User: The target is a Shewanella DUF406 family protein: MIKQIKQQQGNVSDSCTECGSYVDIGAVVEAEDTILQLSFVGDDALLQAQSMQQVAQERFPDTKADIIDEDSAISLKLDFAFSVEKMIFQLENQL
The starting antibody Fv is: VH: EVQLVESGGGLVQPGGSLRLSCAASGFTFRRKFMHWVRQAPGKGLEWVASIFPLLDTISYADSVKGRFTISADTSKNTAYLQMNSLRAEDTAVYYCARGRFRILYDGGKLYIWLAYWGQGTLVTVSS VL: DIQMTQSPSSLSASVGDRVTITCRASQSIEDNLAWYQQKPGKAPKLLIYSASTLQSGVPSRFSGSRSGTDFTLTISSLQPEDFATYYCQQNDNYTVTFGQGTKVEIK

This is the structural model for those sequences.
């Protein structure tokens, strides 16, 4: 369930809005669902966002990343080449 | 409710020194880019210096390198610009600004823009 | 070094006119461009960042676009409060550069 993944990430805000009603993700993966939006707060928010960016790009080298200073938080948008890569990344990092 | 208030401007002779202050409220100073931008009378905007206190990142325009020092006191939410060896061409209104940033694709590109500005403090360098 | 050439340096327009101001980069900067408005005796005010993203609280008559290294600020219907000087801005790593400004005057 999305809540368990979110609680294990600490300072990471869950931005996945399409999760939750169908837990067997392998059967229903949208080809256009390639964007993962994360939010980080606190003094180390930028470093945490950059660390997550590095993990994603080491795992899936074609992944694009967009880190934005949102005043009270640091936002990270990961744009995976394929929706299956997003799904694998979320499972491997408990997102 | 971001607020930036500059102070410390005034009249000074060539070769003299001034210290400008930028008191910030409404945000945590340590995690933000702070900038000084100046504008000579009748002229355009000229970037002077920037500091990102969290990473001790400091940068200066070539026109002020070696003469100006930017610093921050995060316990007071205040940025400073120490201006030494002042010249007539340093005469300007000095603005402080809080930047926002965006980092794109493969860690390669950093976008900086100046989202919030103070009202400025006038520095006049003349005999 | 990246140079920003802003044009025109000044223009005269009437209330209701569509106004365009351009800023050209000497090499590719992708979407790394911001636009500011400055009225006499006042601090600059951010209008647009990342070439086309409108800052919160800025009227929708302001818009930005990019074609290659050419950037355009458009005011779709000029209002009396829009008579001001406009600046573009980019950065190369930690070095910030402004265009020289475009003054918009009442006709």
Where do they meet?

Advisor: CDR-H3 pairs with the target's Lys64–Asp69 strand, near helical Leu46, Gln53 and Gln57 and loops carrying Asp43, Glu70 and Asp71. Target residues are unprefixed; H: and L: mark the antibody chains, each numbered sequentially. All structures and binding effects here come from computation, not measurement.

User: H:Phe101 contacts Leu46, Asp69 and Ile74, and H:Tyr105 contacts Ala65. What do H:F101L and H:Y105W do to binding?

Advisor: Predicted binding weakens relative to the start, our reference. Tryptophan adds Gln53 and Gln57 contacts, but leucine keeps only the backbone hydrogen bond to Asp69. Losing the ring's packing may outweigh the gain.

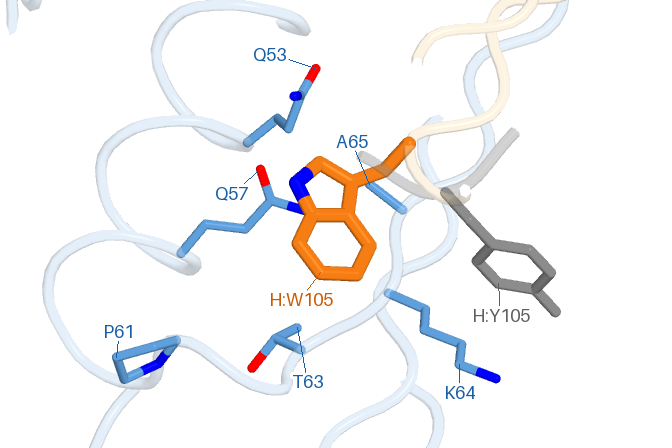
H:Y105W near Gln53, Gln57 and Ala65, with the old side chain gray, the new orange and target residues blue. These views use one predicted model apiece and draw its polar contacts as dashes; the text counts only contacts that most of the models share.

User: Classify H:F101N with H:Y105F, at those same positions.

Advisor: Strongly affinity-reducing, by prediction. No reliable pose emerges; small, polar asparagine may suit Leu46 and Ile74 poorly.

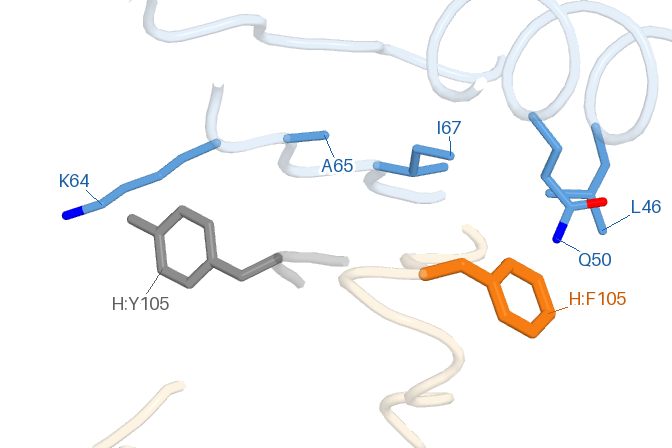
H:Y105F overlaid on the reference pose, near Gln50, Ala65 and Ile67.

User: H:Tyr116 hydrogen-bonds to Asp71. Does H:Y116P with H:Y105M, beside Ala65, outperform the reference?

Advisor: No, it is predicted to underperform. Methionine keeps Ala65 and reaches Gln53, while proline loses Asp71, a possible cost.

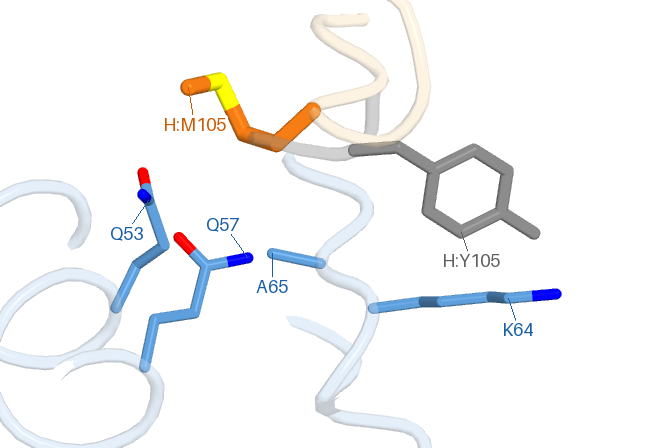
H:Y105M near Gln53 and Ala65.

User: H:Arg31 rests against Asp43. What follows from H:R31I with H:F101Y, beside Leu46 and Ile74?

Advisor: Predicted binding strengthens, making this candidate the reference. Tyrosine retains Leu46 and Asp69, isoleucine takes over Ile74, and H:Arg30 gains a salt bridge to Asp44. The two mutations may cover the hydrophobic patch better together.

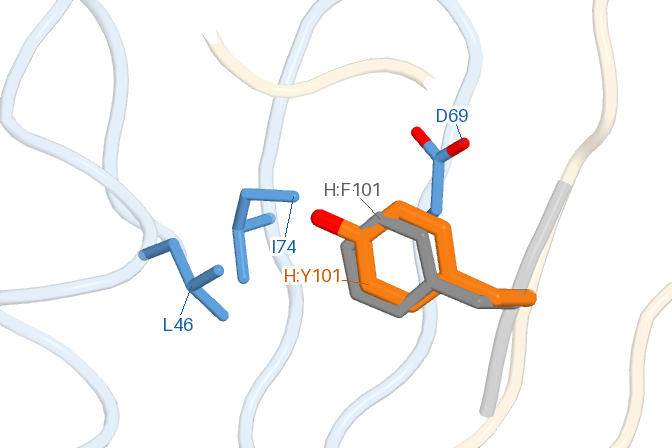
H:F101Y near Leu46, Asp69 and Ile74.

User: H:Tyr101 contacts Leu46 and Asp69, and H:Tyr116 contacts Asp71. Classify H:Y101D with H:Y116H.

Advisor: Sharply affinity-reducing in the prediction, with no dependable pose. Aspartate would plausibly be repelled by Asp69 and offer Leu46 little.

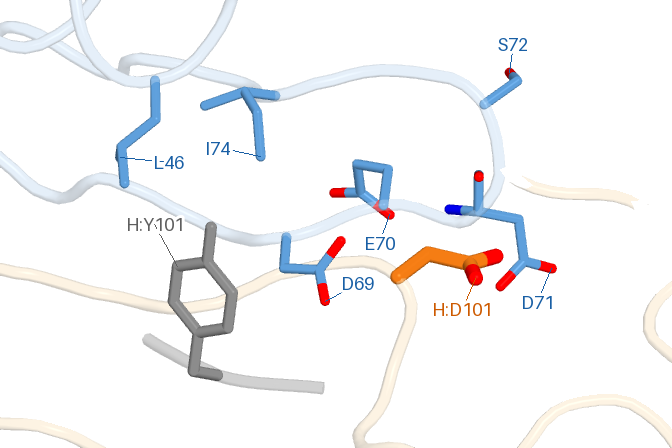
H:Y101D overlaid on the reference pose, near Leu46 and Asp69.

User: H:Ile31 touches Ile74. Does H:I31V with H:Y101W, beside Leu46, beat the reference?

Advisor: No, it is predicted to fall far short. Tryptophan adds Ile67 and Ile74, but valine only grazes Asp43, and the H:Arg30–Asp44 bridge and H:Leu54–Leu47 contact disappear. The larger ring may displace neighboring loops.

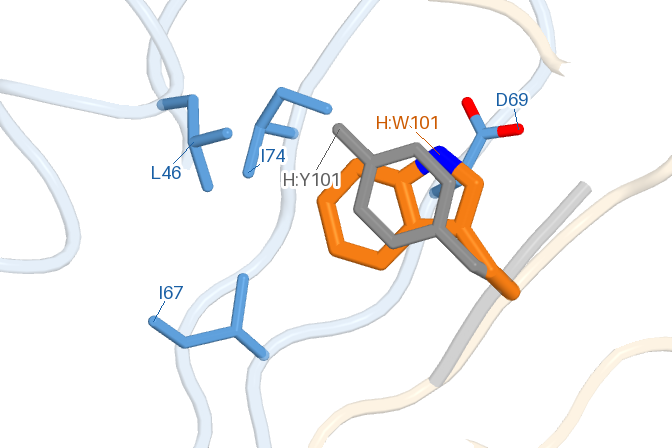
H:Y101W near Leu46, Ile67 and Ile74.

User: H:Lys32 forms a salt bridge with Asp69; H:Tyr105 now touches Gln50, Gln53, Ala65 and Ile67. What do H:K32V and H:Y105I do?

Advisor: Modelled binding weakens. Isoleucine keeps Gln53 and Ala65, while valine hardly reaches Asp69. Removing a positive charge beside that acid is a likely cost.

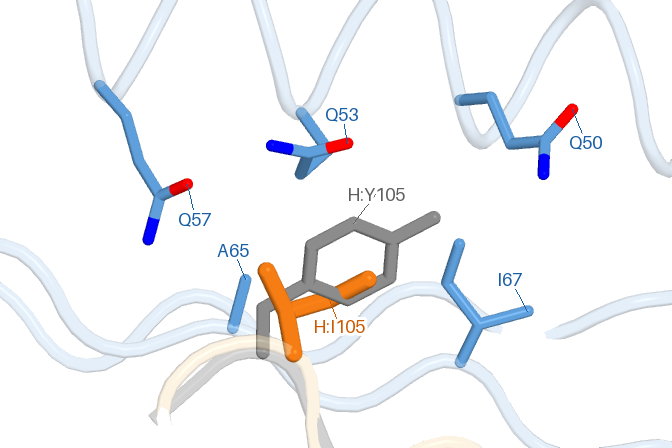
H:Y105I near Gln53, Ala65 and Ile67.

User: H:Arg30 pairs with Asp44, and H:Tyr116 with Asp71. Classify H:R30K with H:Y116D.

Advisor: Predicted neutral, so the reference stays. Lysine shifts to Asp43, and aspartate makes no lasting contact. Neither original interaction appears indispensable.

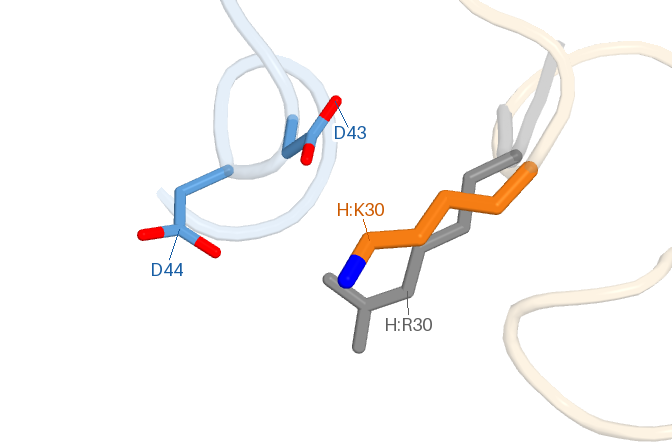
H:R30K near Asp43 and Asp44.

User: H:Arg102 bridges to Asp66 and lies against Ile68. Does H:R102Y with H:I31P, beside Ile74, outperform the reference?

Advisor: No, its predicted binding is much weaker. Tyrosine still touches Asp66 and Ile68, but proline loses Ile74 and neighboring H:Lys32 loses contacts, suggesting a disturbed CDR-H1.

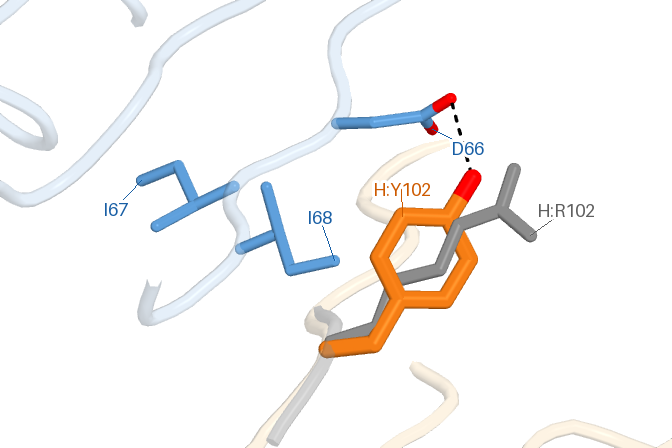
H:R102Y near Asp66 and Ile68.

User: What happens with H:Y101W and H:Y116S, replacing the tyrosines at Leu46 and Asp71?

Advisor: Computed binding becomes much weaker. Serine loses Asp71. Tryptophan again gains Ile67 and Ile74 while the antibody loses Asp44 and Leu47, supporting the idea that this ring is too bulky.

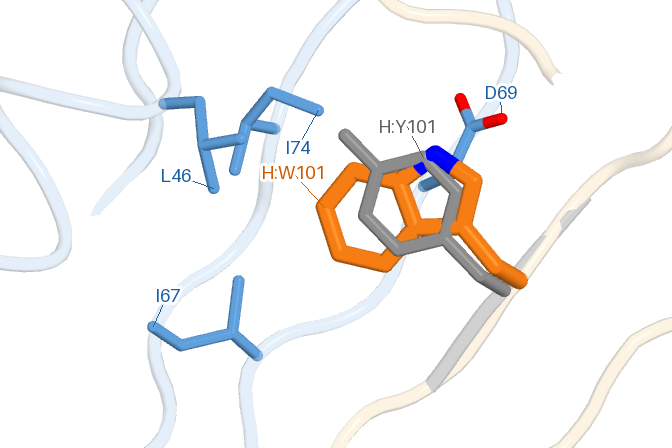
H:Y101W beside Leu46, Ile67 and Asp69.

User: H:Arg100 engages Asp69 and Glu70, and H:Arg102 engages Asp66 and Ile68. Classify H:R100F with H:R102E.

Advisor: Heavily affinity-reducing, as modelled. Phenylalanine lies against Asp69, Glu70 and Asp71, and glutamate touches only Ile68. Both salt bridges vanish, and the added negative charge probably suits this acidic surface badly.

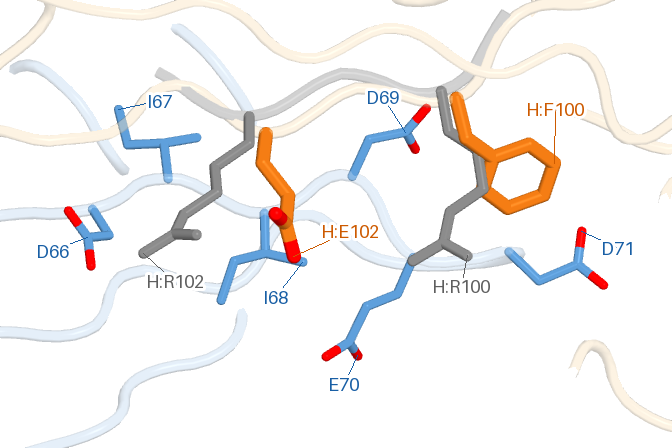
H:R100F and H:R102E along the Asp66–Asp71 stretch.

User: H:Asp106 touches Lys64. Does H:D106E with H:Y101K, beside Leu46 and Asp69, beat the reference?

Advisor: No, it is predicted to do far worse, with no trustworthy pose. Despite the nearby acid, lysine probably cannot replace the ring's packing.

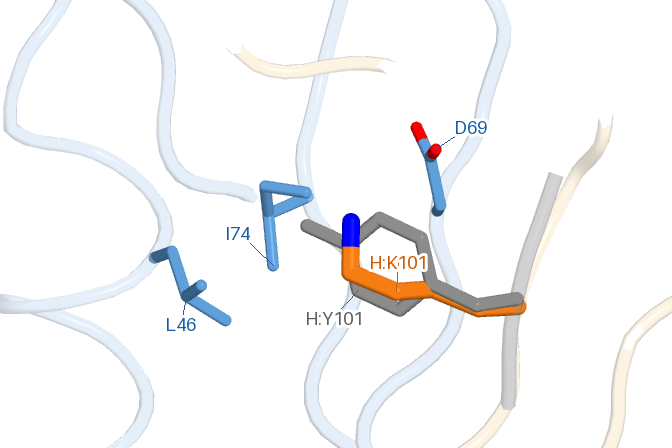
H:Y101K overlaid on the reference pose, near Leu46 and Asp69.

User: What about H:Y105E and H:D106Y, where the old residues touch Gln50, Gln53, Ala65, Ile67 and Lys64?

Advisor: Predicted binding is essentially unchanged. Glutamate keeps the backbone bond to Ala65, while tyrosine reaches Gln57 and the Pro61 backbone, perhaps offsetting lost packing.

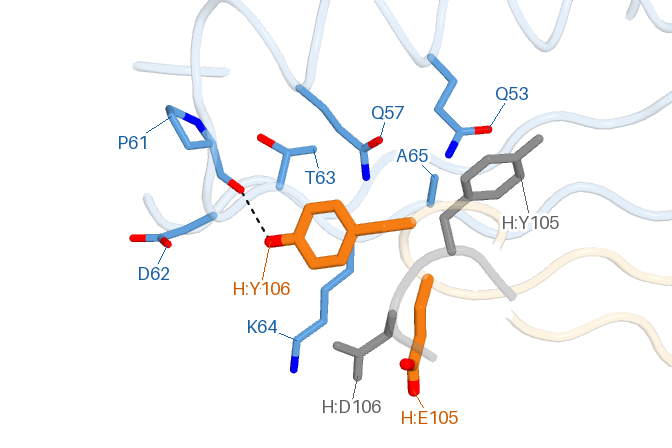
H:Y105E and H:D106Y near Gln53, Gln57, Pro61 and Ala65.

User: Classify H:R102I, at Asp66 and Ile68, with H:Y105V, at Gln50, Gln53, Ala65 and Ile67.

Advisor: Predicted affinity-enhancing; this becomes the reference. Isoleucine keeps Ile68 without the salt bridge, and valine keeps all but Gln50. H:Ile103 now packs against Ile67, and H:Asp106 bonds to Gln57 and Ala65. Beta-branched residues favor strands, which may improve the pairing, though neither mutation is tested alone.

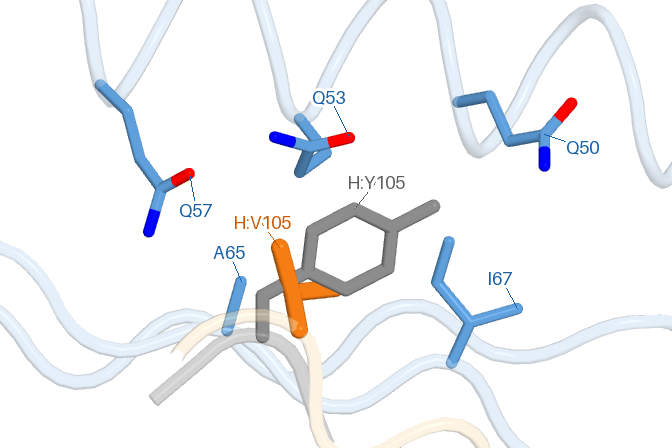
H:Y105V near Gln53, Ala65 and Ile67.

User: H:Lys32 pairs with Asp69, and H:Tyr116 with Asp71. Does H:K32H with H:Y116N outperform the reference?

Advisor: No, it trails badly in the prediction. Histidine hydrogen-bonds to Asp69 and asparagine loses Asp71. Salt bridges from H:Lys32, H:Arg98 and H:Arg100 disappear, suggesting an interdependent charge network.

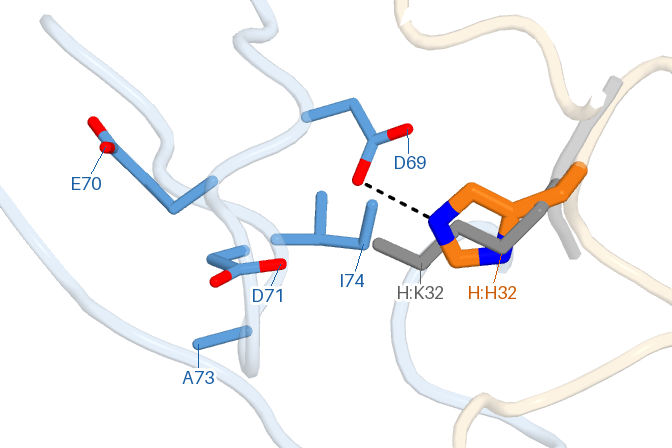
H:K32H near Asp69, Glu70 and Asp71.

User: H:Arg100 bonds to Glu70 and the Asp69 backbone; H:Ile102 touches Ile68. What do H:R100K and H:I102F do?

Advisor: Predicted binding weakens greatly. Lysine switches to Asp71 and loses the backbone bond; phenylalanine touches Asp66 and Ile68, while H:Leu104 loses Asp66. Charge alone may not replace arginine, or the ring may crowd the strand.

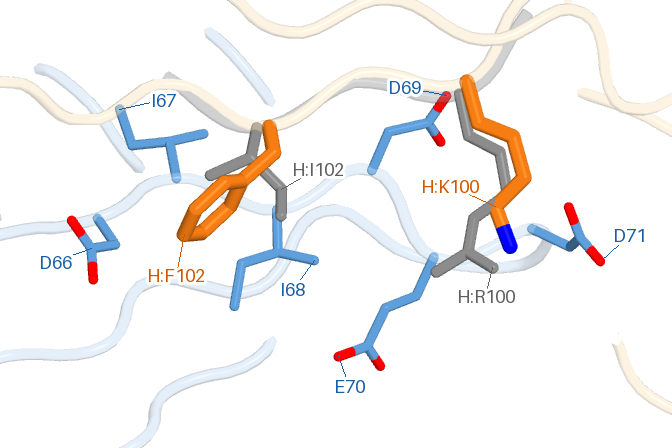
H:R100K and H:I102F along the Asp66–Asp71 stretch.

User: H:Leu55 has no stable target contact; H:Asp106 meets Gln57, Lys64 and Ala65. Classify H:L55Q with H:D106N.

Advisor: Affinity-enhancing by prediction, and the new reference. Asparagine keeps those contacts and adds a hydrogen bond to the Thr63 backbone, plausibly because its amide can donate one. Glutamine stays off the target, so contacts do not reveal its share.

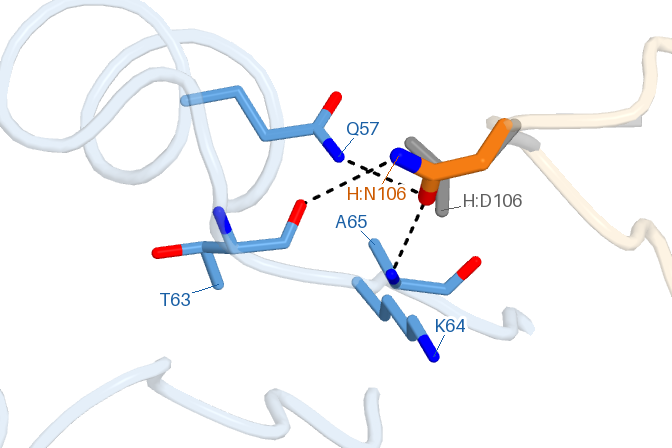
H:D106N near Gln57, Thr63, Lys64 and Ala65.

User: H:Thr28 touches Asp43, while H:Lys109 makes no consistent contact. Does H:T28N with H:K109R beat the reference?

Advisor: No, predicted performance is on par. Asparagine bonds to Asp43 and the Gly42 backbone, arginine stays clear, and H:Leu104 loses Asp66. The new bonds may merely replace bonds to water.

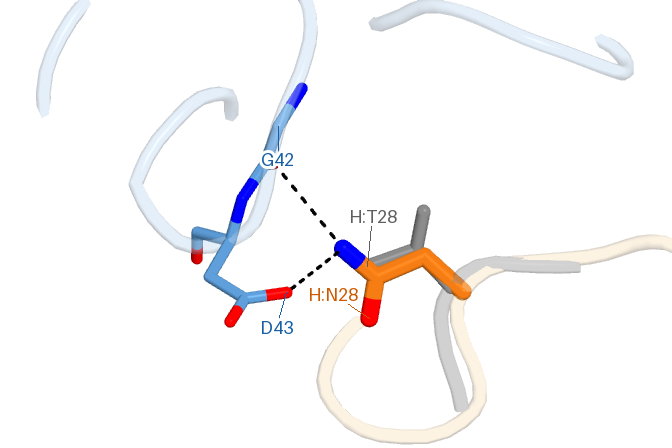
H:T28N near Gly42 and Asp43.

User: Which candidate is best overall, and what does this target want?

Advisor: The best carries H:R31I, H:L55Q, H:F101Y, H:R102I, H:Y105V and H:D106N: VH: EVQLVESGGGLVQPGGSLRLSCAASGFTFRIKFMHWVRQAPGKGLEWVASIFPLQDTISYADSVKGRFTISADTSKNTAYLQMNSLRAEDTAVYYCARGRYIILVNGGKLYIWLAYWGQGTLVTVSS VL: DIQMTQSPSSLSASVGDRVTITCRASQSIEDNLAWYQQKPGKAPKLLIYSASTLQSGVPSRFSGSRSGTDFTLTISSLQPEDFATYYCQQNDNYTVTFGQGTKVEIK

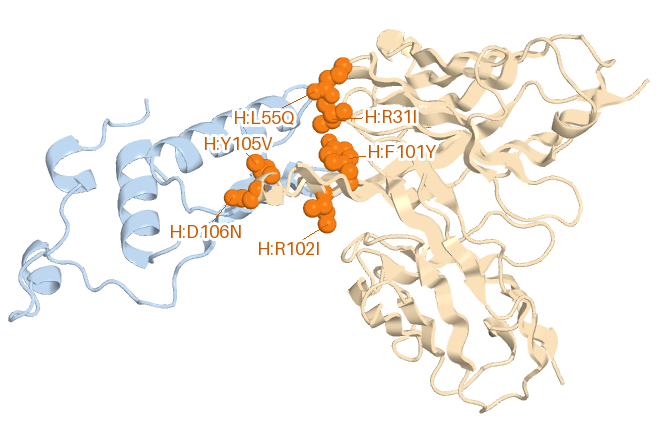
The final complex, with the target pale blue, the antibody pale orange and mutated side chains as orange spheres.

Its interface is confidently modelled, and its predicted binding far exceeds the start's.

Although mutations come in pairs, blurring individual credit, the predictions favor CDR-H3 backbone pairing with Ala65, Ile67 and Asp69, supported by tyrosine at H:101, beta-branched hydrophobic residues at H:102, H:103 and H:105, and asparagine at H:106. They favor H:Ile31 against Ile74, and positive H:Lys32, H:Arg98 and H:Arg100 facing Asp69, Glu70 and Asp71. H:Tyr116 is worth keeping, although one candidate tolerates its loss.

They disfavor small, charged or oversized residues at H:101, aromatics or glutamate at H:102, proline at H:31, and replacing H:Lys32 or H:Arg100.